Designing a minibinder against a YqaJ viral recombinase domain protein

The site on this YqaJ viral recombinase domain-containing protein from Bacteroidales poses a problem of mixed chemistry. Its helices present greasy and aromatic side chains alongside polar and charged ones, so a binder must cover the former without stranding the latter away from water. All structures and binding changes here come from computer prediction, not from laboratory measurement.

Target sequence: MIETMYIGSGDIHALLSGKNTKSHISLMQRFVSGEKPYYNAKCSPIDALRTGAILEERFLAFLPMWYFPQYVVHCKEMDVFKASLDFAEIKEGKLNDFIELKTVYLNDYVDNIQPIKGDNAKLLEYLKKKHKSYYNQVQEQLYCSGLNSCTLTFLCVNSYNDEENIHRKISEDDFTKVRISRDEQTIEYIKERGMIFQQIKDFYTK

Starting binder, 68 residues with two helices: DDDDDDDDEYGSPDEKAQRKQTLKFLKKLRKDARKKLRKYEKNKGNKDQIKMLKKLLKAVNQYIENLQ

Backbone model:
């Protein structure tokens, strides 16, 4: 189906994986046939996804009124790419900035993020080393939006299944911001890996 | 193309069916693209379309080889 012929930011890890990997093949299968990629979650990532979505909604209430959730942008240059921005800053009808929210477990936050809070260079190095997939997702979002930079926010969670955690009040101590600029080498690599998907889409639409 | 591993955790029936379905689609795409390429090669003024189809066919062949 043409409706499945897109690459979103959540697909970037699979896009950049080796062509013989399960992740990449599953992306191609979903792209060409509309079948959902098959994989077994080893831990409870379904619970993490649910908790993350609830906390995204709650984090919106912490932001100024000109932030809009789940704002979809389509890449003008390569329309196979699109992205849903977690929180888009829209002022005077124009997209000016966005925030990507990522939840992290308490131990990872306390051990690796909190000690370097406020040091963007170290936070960026941590992101690239420990969370390369998040970094690459953001680069696809920057490519699609045309913006030169954005913010990734690490939000600390104690547990993904704790009702108390879901309802807790978010404070400045619970999250850490990382400012991320366009990385043209990474974006070019994303574009290169996306070319076959664009060519397949073009074959069926043009 | 060959036998699965003894450990079917990564080669589950659903996963094998998905791979075969994807391979079937890509082979149909290749057939359709080859037909379209032959048609365009007979007509003047289709250089951009011919170039795009040749690039598509090269990449599709690589994916088919990977899935077999």
């Amino acid at each position: 189906m043409i409706e499945t012929m897109y690459i979103g930011s959540g697909d970037i890890h699979a896009l950049l994986s080796g062509k013989n990997t399960k992740s990449h093949i599953s992306l191609m299968q979903r792209f060409v046939s509309g079948e959902k990629p098959y994989y077994n979650a080893k831990c409870s990532p379904i619970d993490a996804l649910r908790t993350g979505a609830i906390l995204e909604e709650r984090f919106l209430a912490f932001l100024p009124m000109w932030y809009f959730p789940q704002y979809v942008v389509h890449c003008k240059e390569m329309d196979v790419f699109k992205a849903s921005l977690d929180f888009a800053e829209i002022k005077e009808g124009k997209l000016n900035d966005f925030i990507e929210l990522k939840t992290v477990y308490l131990n990872d936050y306390v051990d690796n993020i909190q000690p370097i809070k406020g040091d963007n260079a170290k936070l960026l190095e941590y992101l690239k080393k420990k969370h390369k997939s998040y970094y690459n997702q953001v680069q696809e979002q920057l490519y699609c939006s045309g913006l030169n930079s954005c913010t990734l926010t690490f939000l600390c969670v104690n547990s993904y299944n704790d009702e108390e955690n879901i309802h807790r009040k978010i404070s400045e101590d619970d999250f850490t911001k990382v400012r991320i600029s366009r990385d043209e080498q990474t974006i070019e690599y994303i574009k290169e890996r996306g070319m076959i998907f664009q060519q397949i889409k073009d074959f069926y639409t043009k | 193309d060959d036998d699965d591993d003894d450990d079917d955790e990564y080669g589950s029936p659903d996963e094998k069916a998905q791979r075969k379905q994807t391979l079937k689609f890509l082979k149909k795409l290749r057939k359709d693209a080859r037909k379209k390429l032959r048609k365009y090669e007979k007509n003047k003024g289709n250089k951009d379309q011919i170039k795009m189809l040749k690039k598509l066919l090269k990449a599709v062949n690589q994916y088919i080889e990977n899935l077999q």

Each mutant is built on the best design so far and compared with it. Swaps always refer to the binder.

Would L26T with L29K be expected to raise or lower binding to the target? Prediction: lower it, by a wide margin. In the binder's first helix, L29 rests against target I200, F203 and Y204, while L26 only grazes target V32. The mutant cannot be placed reliably. A charge on that greasy patch is a plausible cause, though the swaps are not tested separately.

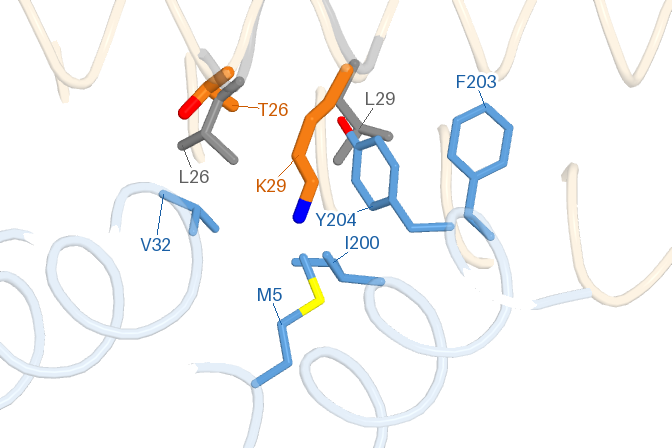
L29K and L26T, laid onto the earlier pose near target V32, I200, F203 and Y204, with old side chains gray, new ones orange and target residues blue. Dashes in these pictures mark polar contacts in a single prediction; some don't hold up in repeat predictions, and the text doesn't count them.

Does the L56Y and L67I mutant weaken or strengthen the association? Prediction: it weakens it. In the second helix, tyrosine keeps L56's contacts with target Q199, I200 and F203 and adds I196, while position 67 stays on target I25. The binder shifts, gaining contacts elsewhere but parting its L53 from target F203. The ring may be too bulky, though either swap could be responsible.

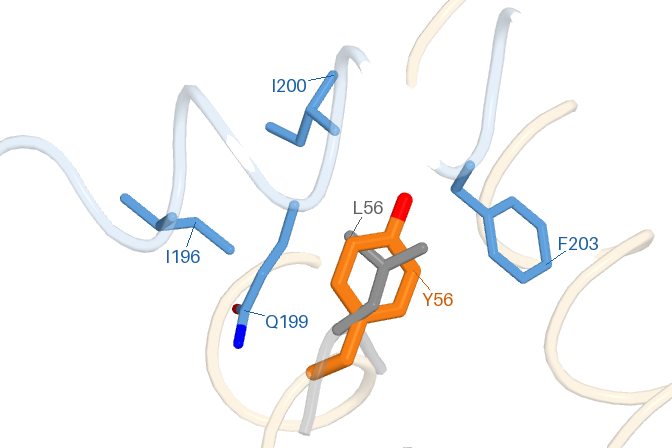
L56Y beside target I196, Q199, I200 and F203.

Would Y63H hurt how this binder sticks? Prediction: yes, it should hurt. Y63, in the second helix, lies against target H24, M28 and I196 and hydrogen-bonds to H24. Histidine keeps the packing and adds target K19 but loses the bond, probably because it lacks tyrosine's reach.

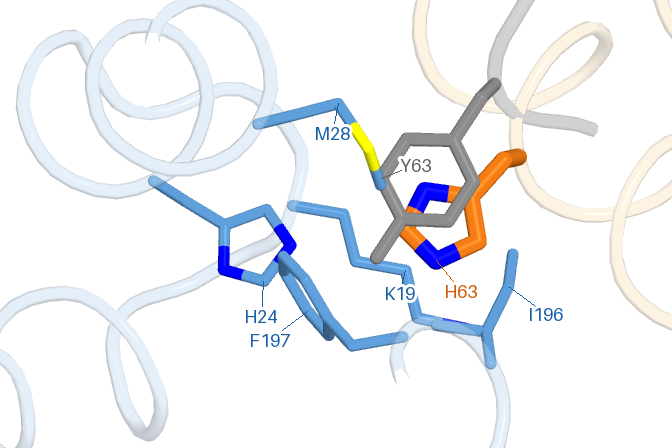
Y63H among target K19, H24, M28 and I196.

Should L29Y raise or lower binding? Prediction: lower it sharply. Leucine's fit against target I200, F203 and Y204 gives way to no dependable binding arrangement. A large ring with a polar tip seems ill suited to this hydrophobic spot.

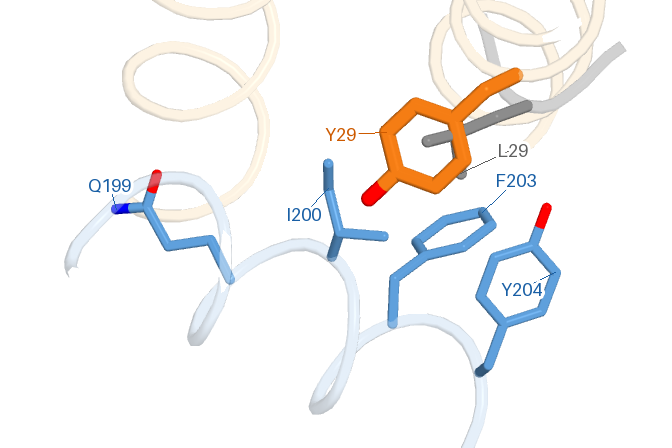
L29Y near target I200, F203 and Y204.

Does K36F loosen or tighten the association? Prediction: it loosens it. Both lysine and phenylalanine at this first-helix position touch target F203, so the contacts do not explain the loss.

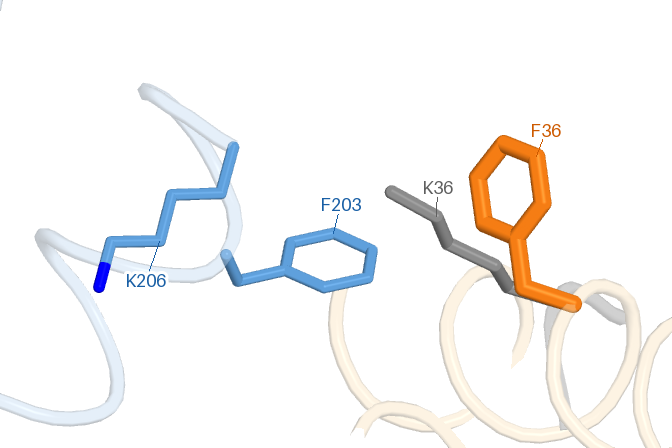
K36F beside target F203 and K206.

Would F25V with D32V harm binding? Prediction: yes, severely. In the first helix, F25 covers target V32 and Y204, and D32 leans on target F203. The mutant has no trustworthy placement. Valine may be too short to replace the ring, but D32V could also contribute.

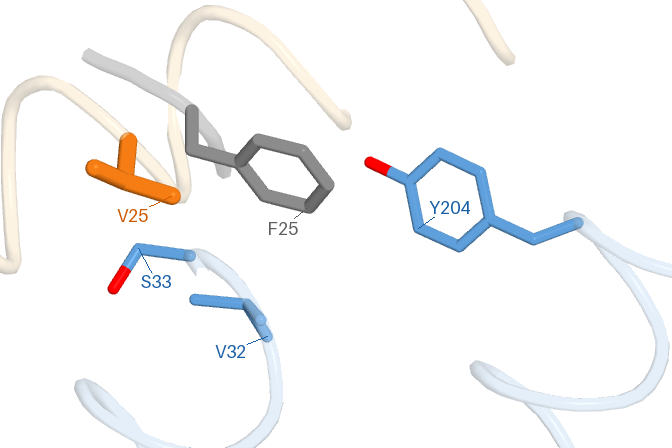
F25V near target V32, S33 and Y204.

Is L29F likely to raise or lower binding? Prediction: lower it. Phenylalanine touches the same target I200, F203 and Y204, but binder L56 loses its hold on I200 and F203. As with tyrosine, the likely trouble is size: a ring here may crowd its neighbour away.

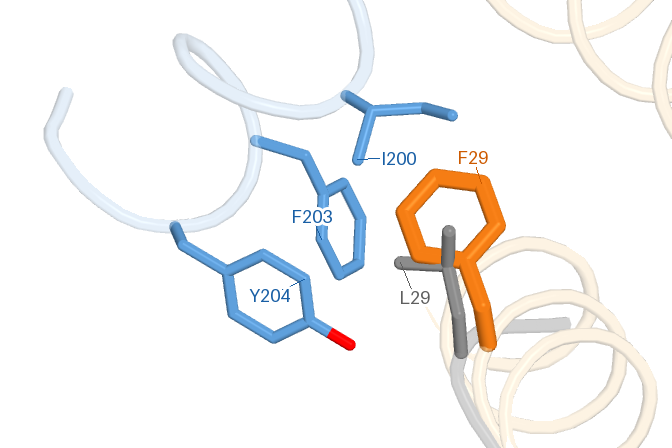
L29F against target I200, F203 and Y204.

Does Q21F weaken or strengthen the association? Prediction: it strengthens it. Q21, in the first helix, only brushes target Q29 and E35, whereas phenylalanine settles on target V32 and S33. Covering that surface with a nonpolar ring probably outweighs the contacts that binder L53 and L56 lose as the pose shifts. Q21F is carried forward.

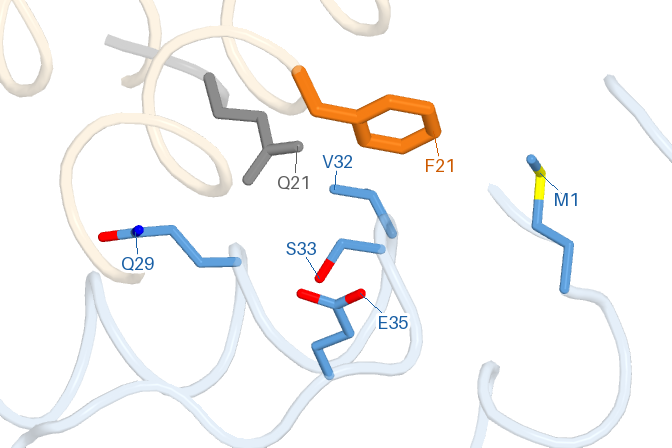
Q21F near target Q29, V32, S33 and E35.

Would Q18E hurt the binder's grip? Prediction: yes, it should. Q18, in the first helix, touches target Q29 and P37 and hydrogen-bonds to S33 and the backbone of E35. In a shifted pose, glutamate keeps Q29 but bonds to target S26 instead. It cannot donate hydrogen bonds as glutamine does, and target E35 may repel it.

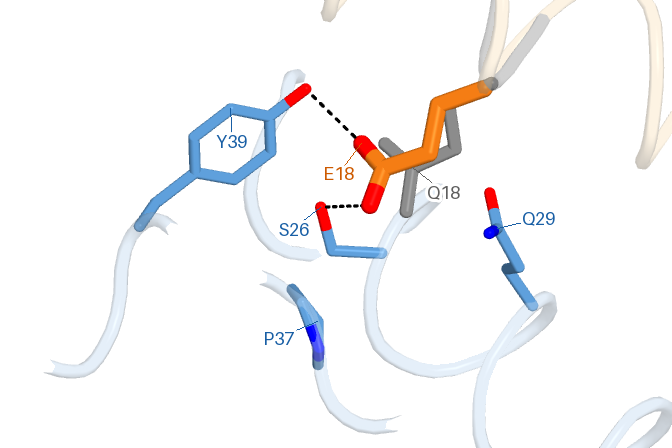
Q18E near target S26, Q29 and P37, with the old binder laid onto the new pose.

Would D5A with D32S be expected to raise or lower binding? Prediction: lower it. Position 5, in the binder's acidic leading loop, makes no lasting contact either way, and serine at 32 still touches target F203. The binder moves, however, and its L29 loses target Y204 while its E15 loses target Y38. Which swap causes this is unclear.

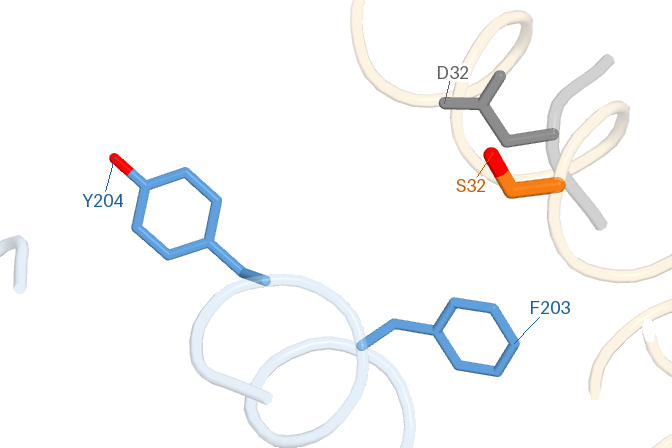
D32S beside target F203 and Y204.

Does the Q18K and N66I mutant weaken or strengthen the association? Prediction: it strengthens it. Lysine trades Q18's hydrogen bonds for a salt bridge with target E35. Near the end of the second helix, isoleucine gives up N66's bond to the target K19 backbone and packs against target K19, N20 and I25. Charge pairing, nonpolar packing or both may help, and both swaps are kept.

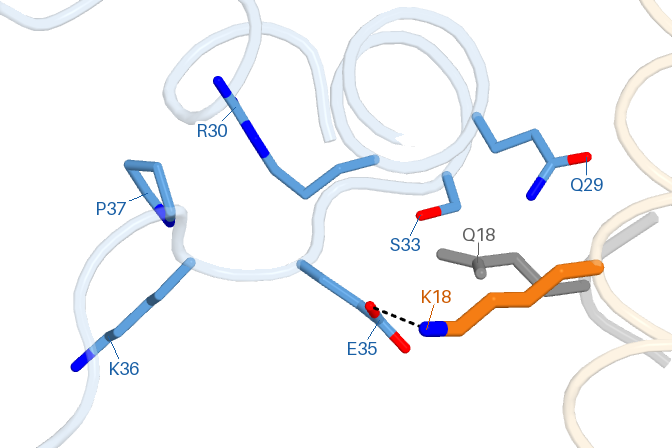
Q18K near target Q29, S33, E35 and P37.

Would E9G with E15T hurt binding? Prediction: no, there is likely no real effect. E9, in the leading loop, has no lasting partner, and E15, in the first helix, only skims target Q29. Both replacements lightly touch target K22, and gains elsewhere seem to offset losses. Neither swap is kept.

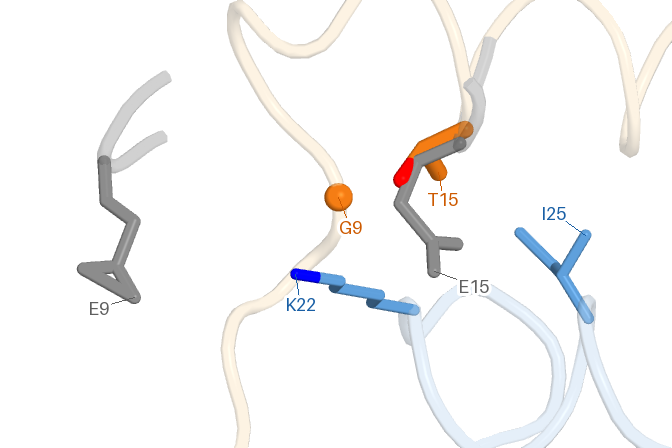
E15T and E9G near target K22 and I25, with the old binder laid onto the new pose.

Should K55L with L56V raise or lower binding? Prediction: lower it greatly. In the second helix, leucine reaches target Q199 where K55 had no stable contact, and valine keeps L56's contact with Q199. Binder M52 loses a backbone hydrogen bond to that residue, but the contacts hardly explain so large a drop.

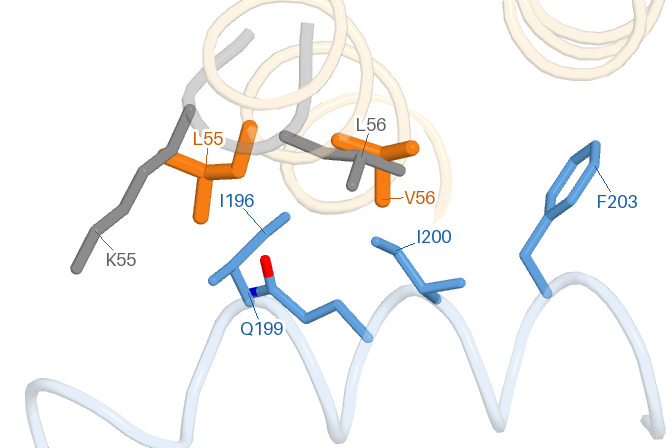
L56V and K55L near target I196, Q199, I200 and F203.

Does the T22V and K55S mutant loosen or tighten the association? Prediction: it tightens it. In the first helix, T22 touches target Q29 and V32, while valine, similar in shape but nonpolar, touches target M28 and Q29. Serine at 55 gains a hydrogen bond to target Q199. Both changes suit their partners, and the pose also shifts, so neither takes sole credit. Both are carried forward.

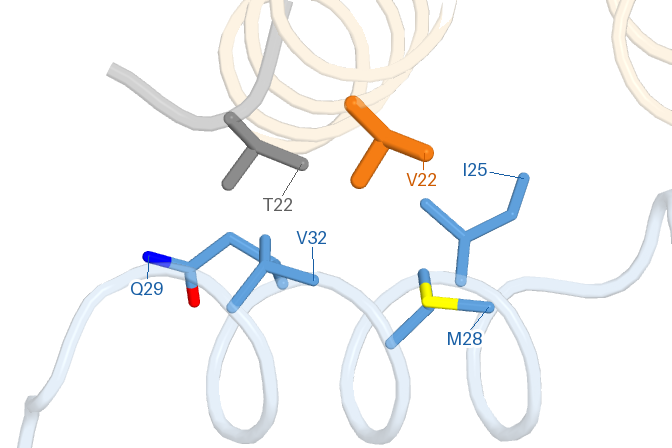
T22V among target I25, M28, Q29 and V32.

Would D2L with L56V hurt how the binder sticks? Prediction: yes, it should hurt. Loop position 2 has no lasting contact before or after. Valine at 56 keeps target Q199 but loses F203, and binder F25 loses target I200. Both mutants containing L56V fare worse, which suggests valine is too short, although it is never tested alone.

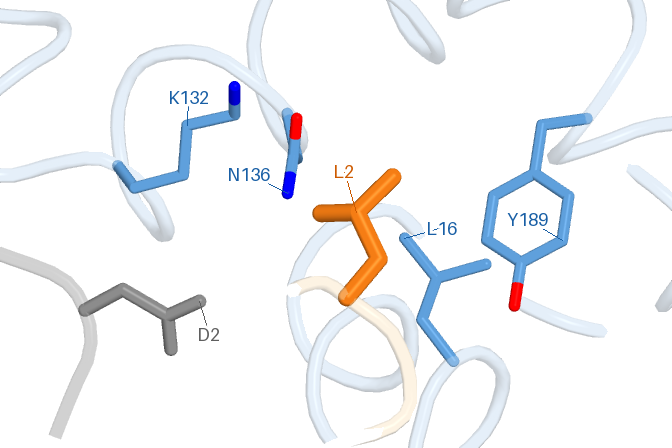
D2L with target L16, K132, N136 and Y189, the old binder laid onto the new pose.

Is D6H with F25I likely to raise or lower binding? Prediction: lower it. Loop position 6 goes from no regular contact to grazing target K22 and S23. F25 spans target V32, I200 and Y204, but isoleucine reaches only V32. Like valine, it probably cannot bridge these target helices, though the loop swap may also matter.

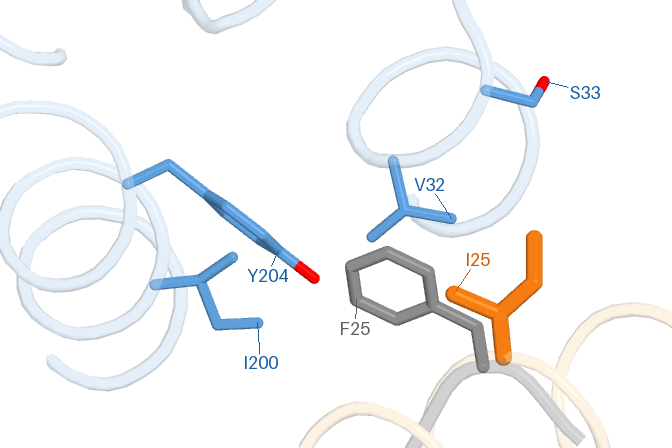
F25I near target V32, S33, I200 and Y204.

Does F21Y weaken or strengthen the association? Prediction: it does neither. Both rings lie on target Q29, V32 and S33, and the hydroxyl finds no hydrogen-bond partner. Binder E15 loses a salt bridge with target K22, at no evident cost. F21 stays.

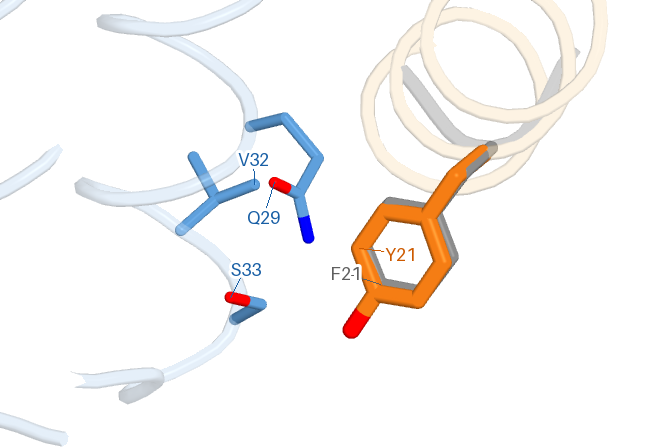
F21Y against target Q29, V32 and S33.

The best design overall carries Q18K, Q21F, T22V, K55S and N66I. It is predicted to bind far better than the start, with a confidently modelled interface.

Final sequence: DDDDDDDDEYGSPDEKAKRKFVLKFLKKLRKDARKKLRKYEKNKGNKDQIKMLKSLLKAVNQYIEILQ

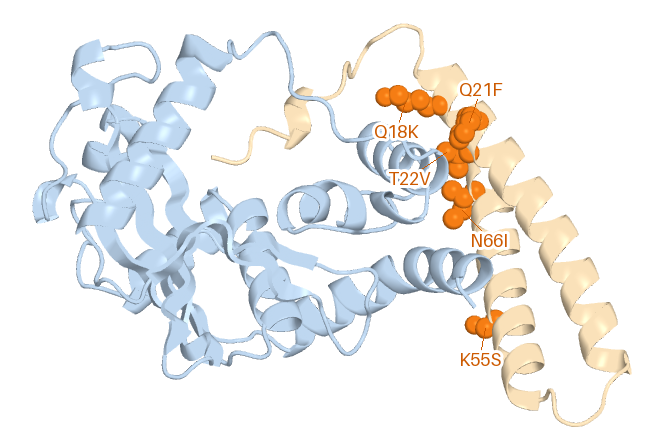
The final complex, with the target pale blue, the binder pale orange and side chains that differ from the start as orange spheres.

For this target, the predictions favor a closely fitted hydrophobic core. They favor binder leucine at 29 against target I200, F203 and Y204, an aromatic ring at 21 over target V32 and S33, and tyrosine at 63 bonding to target H24. Paired swaps also point to phenylalanine at 25, bridging target V32 and Y204, and leucine at 56 beside target F203.

Around that core, the favored binder residues are valine at 22 on target M28, serine at 55 bonding to target Q199, isoleucine at 66 by target K19 and N20, and lysine at 18, though each arrived with a partner swap. K18's target partner moves from E35 to S26 in the final model, so its salt bridge should not be relied on. The predictions also favor keeping binder D32 and K36 beside target F203. They argue against rings or a positive charge at 29, a ring at 36, an acid at 18 and shorter side chains at 25, 56 or 63.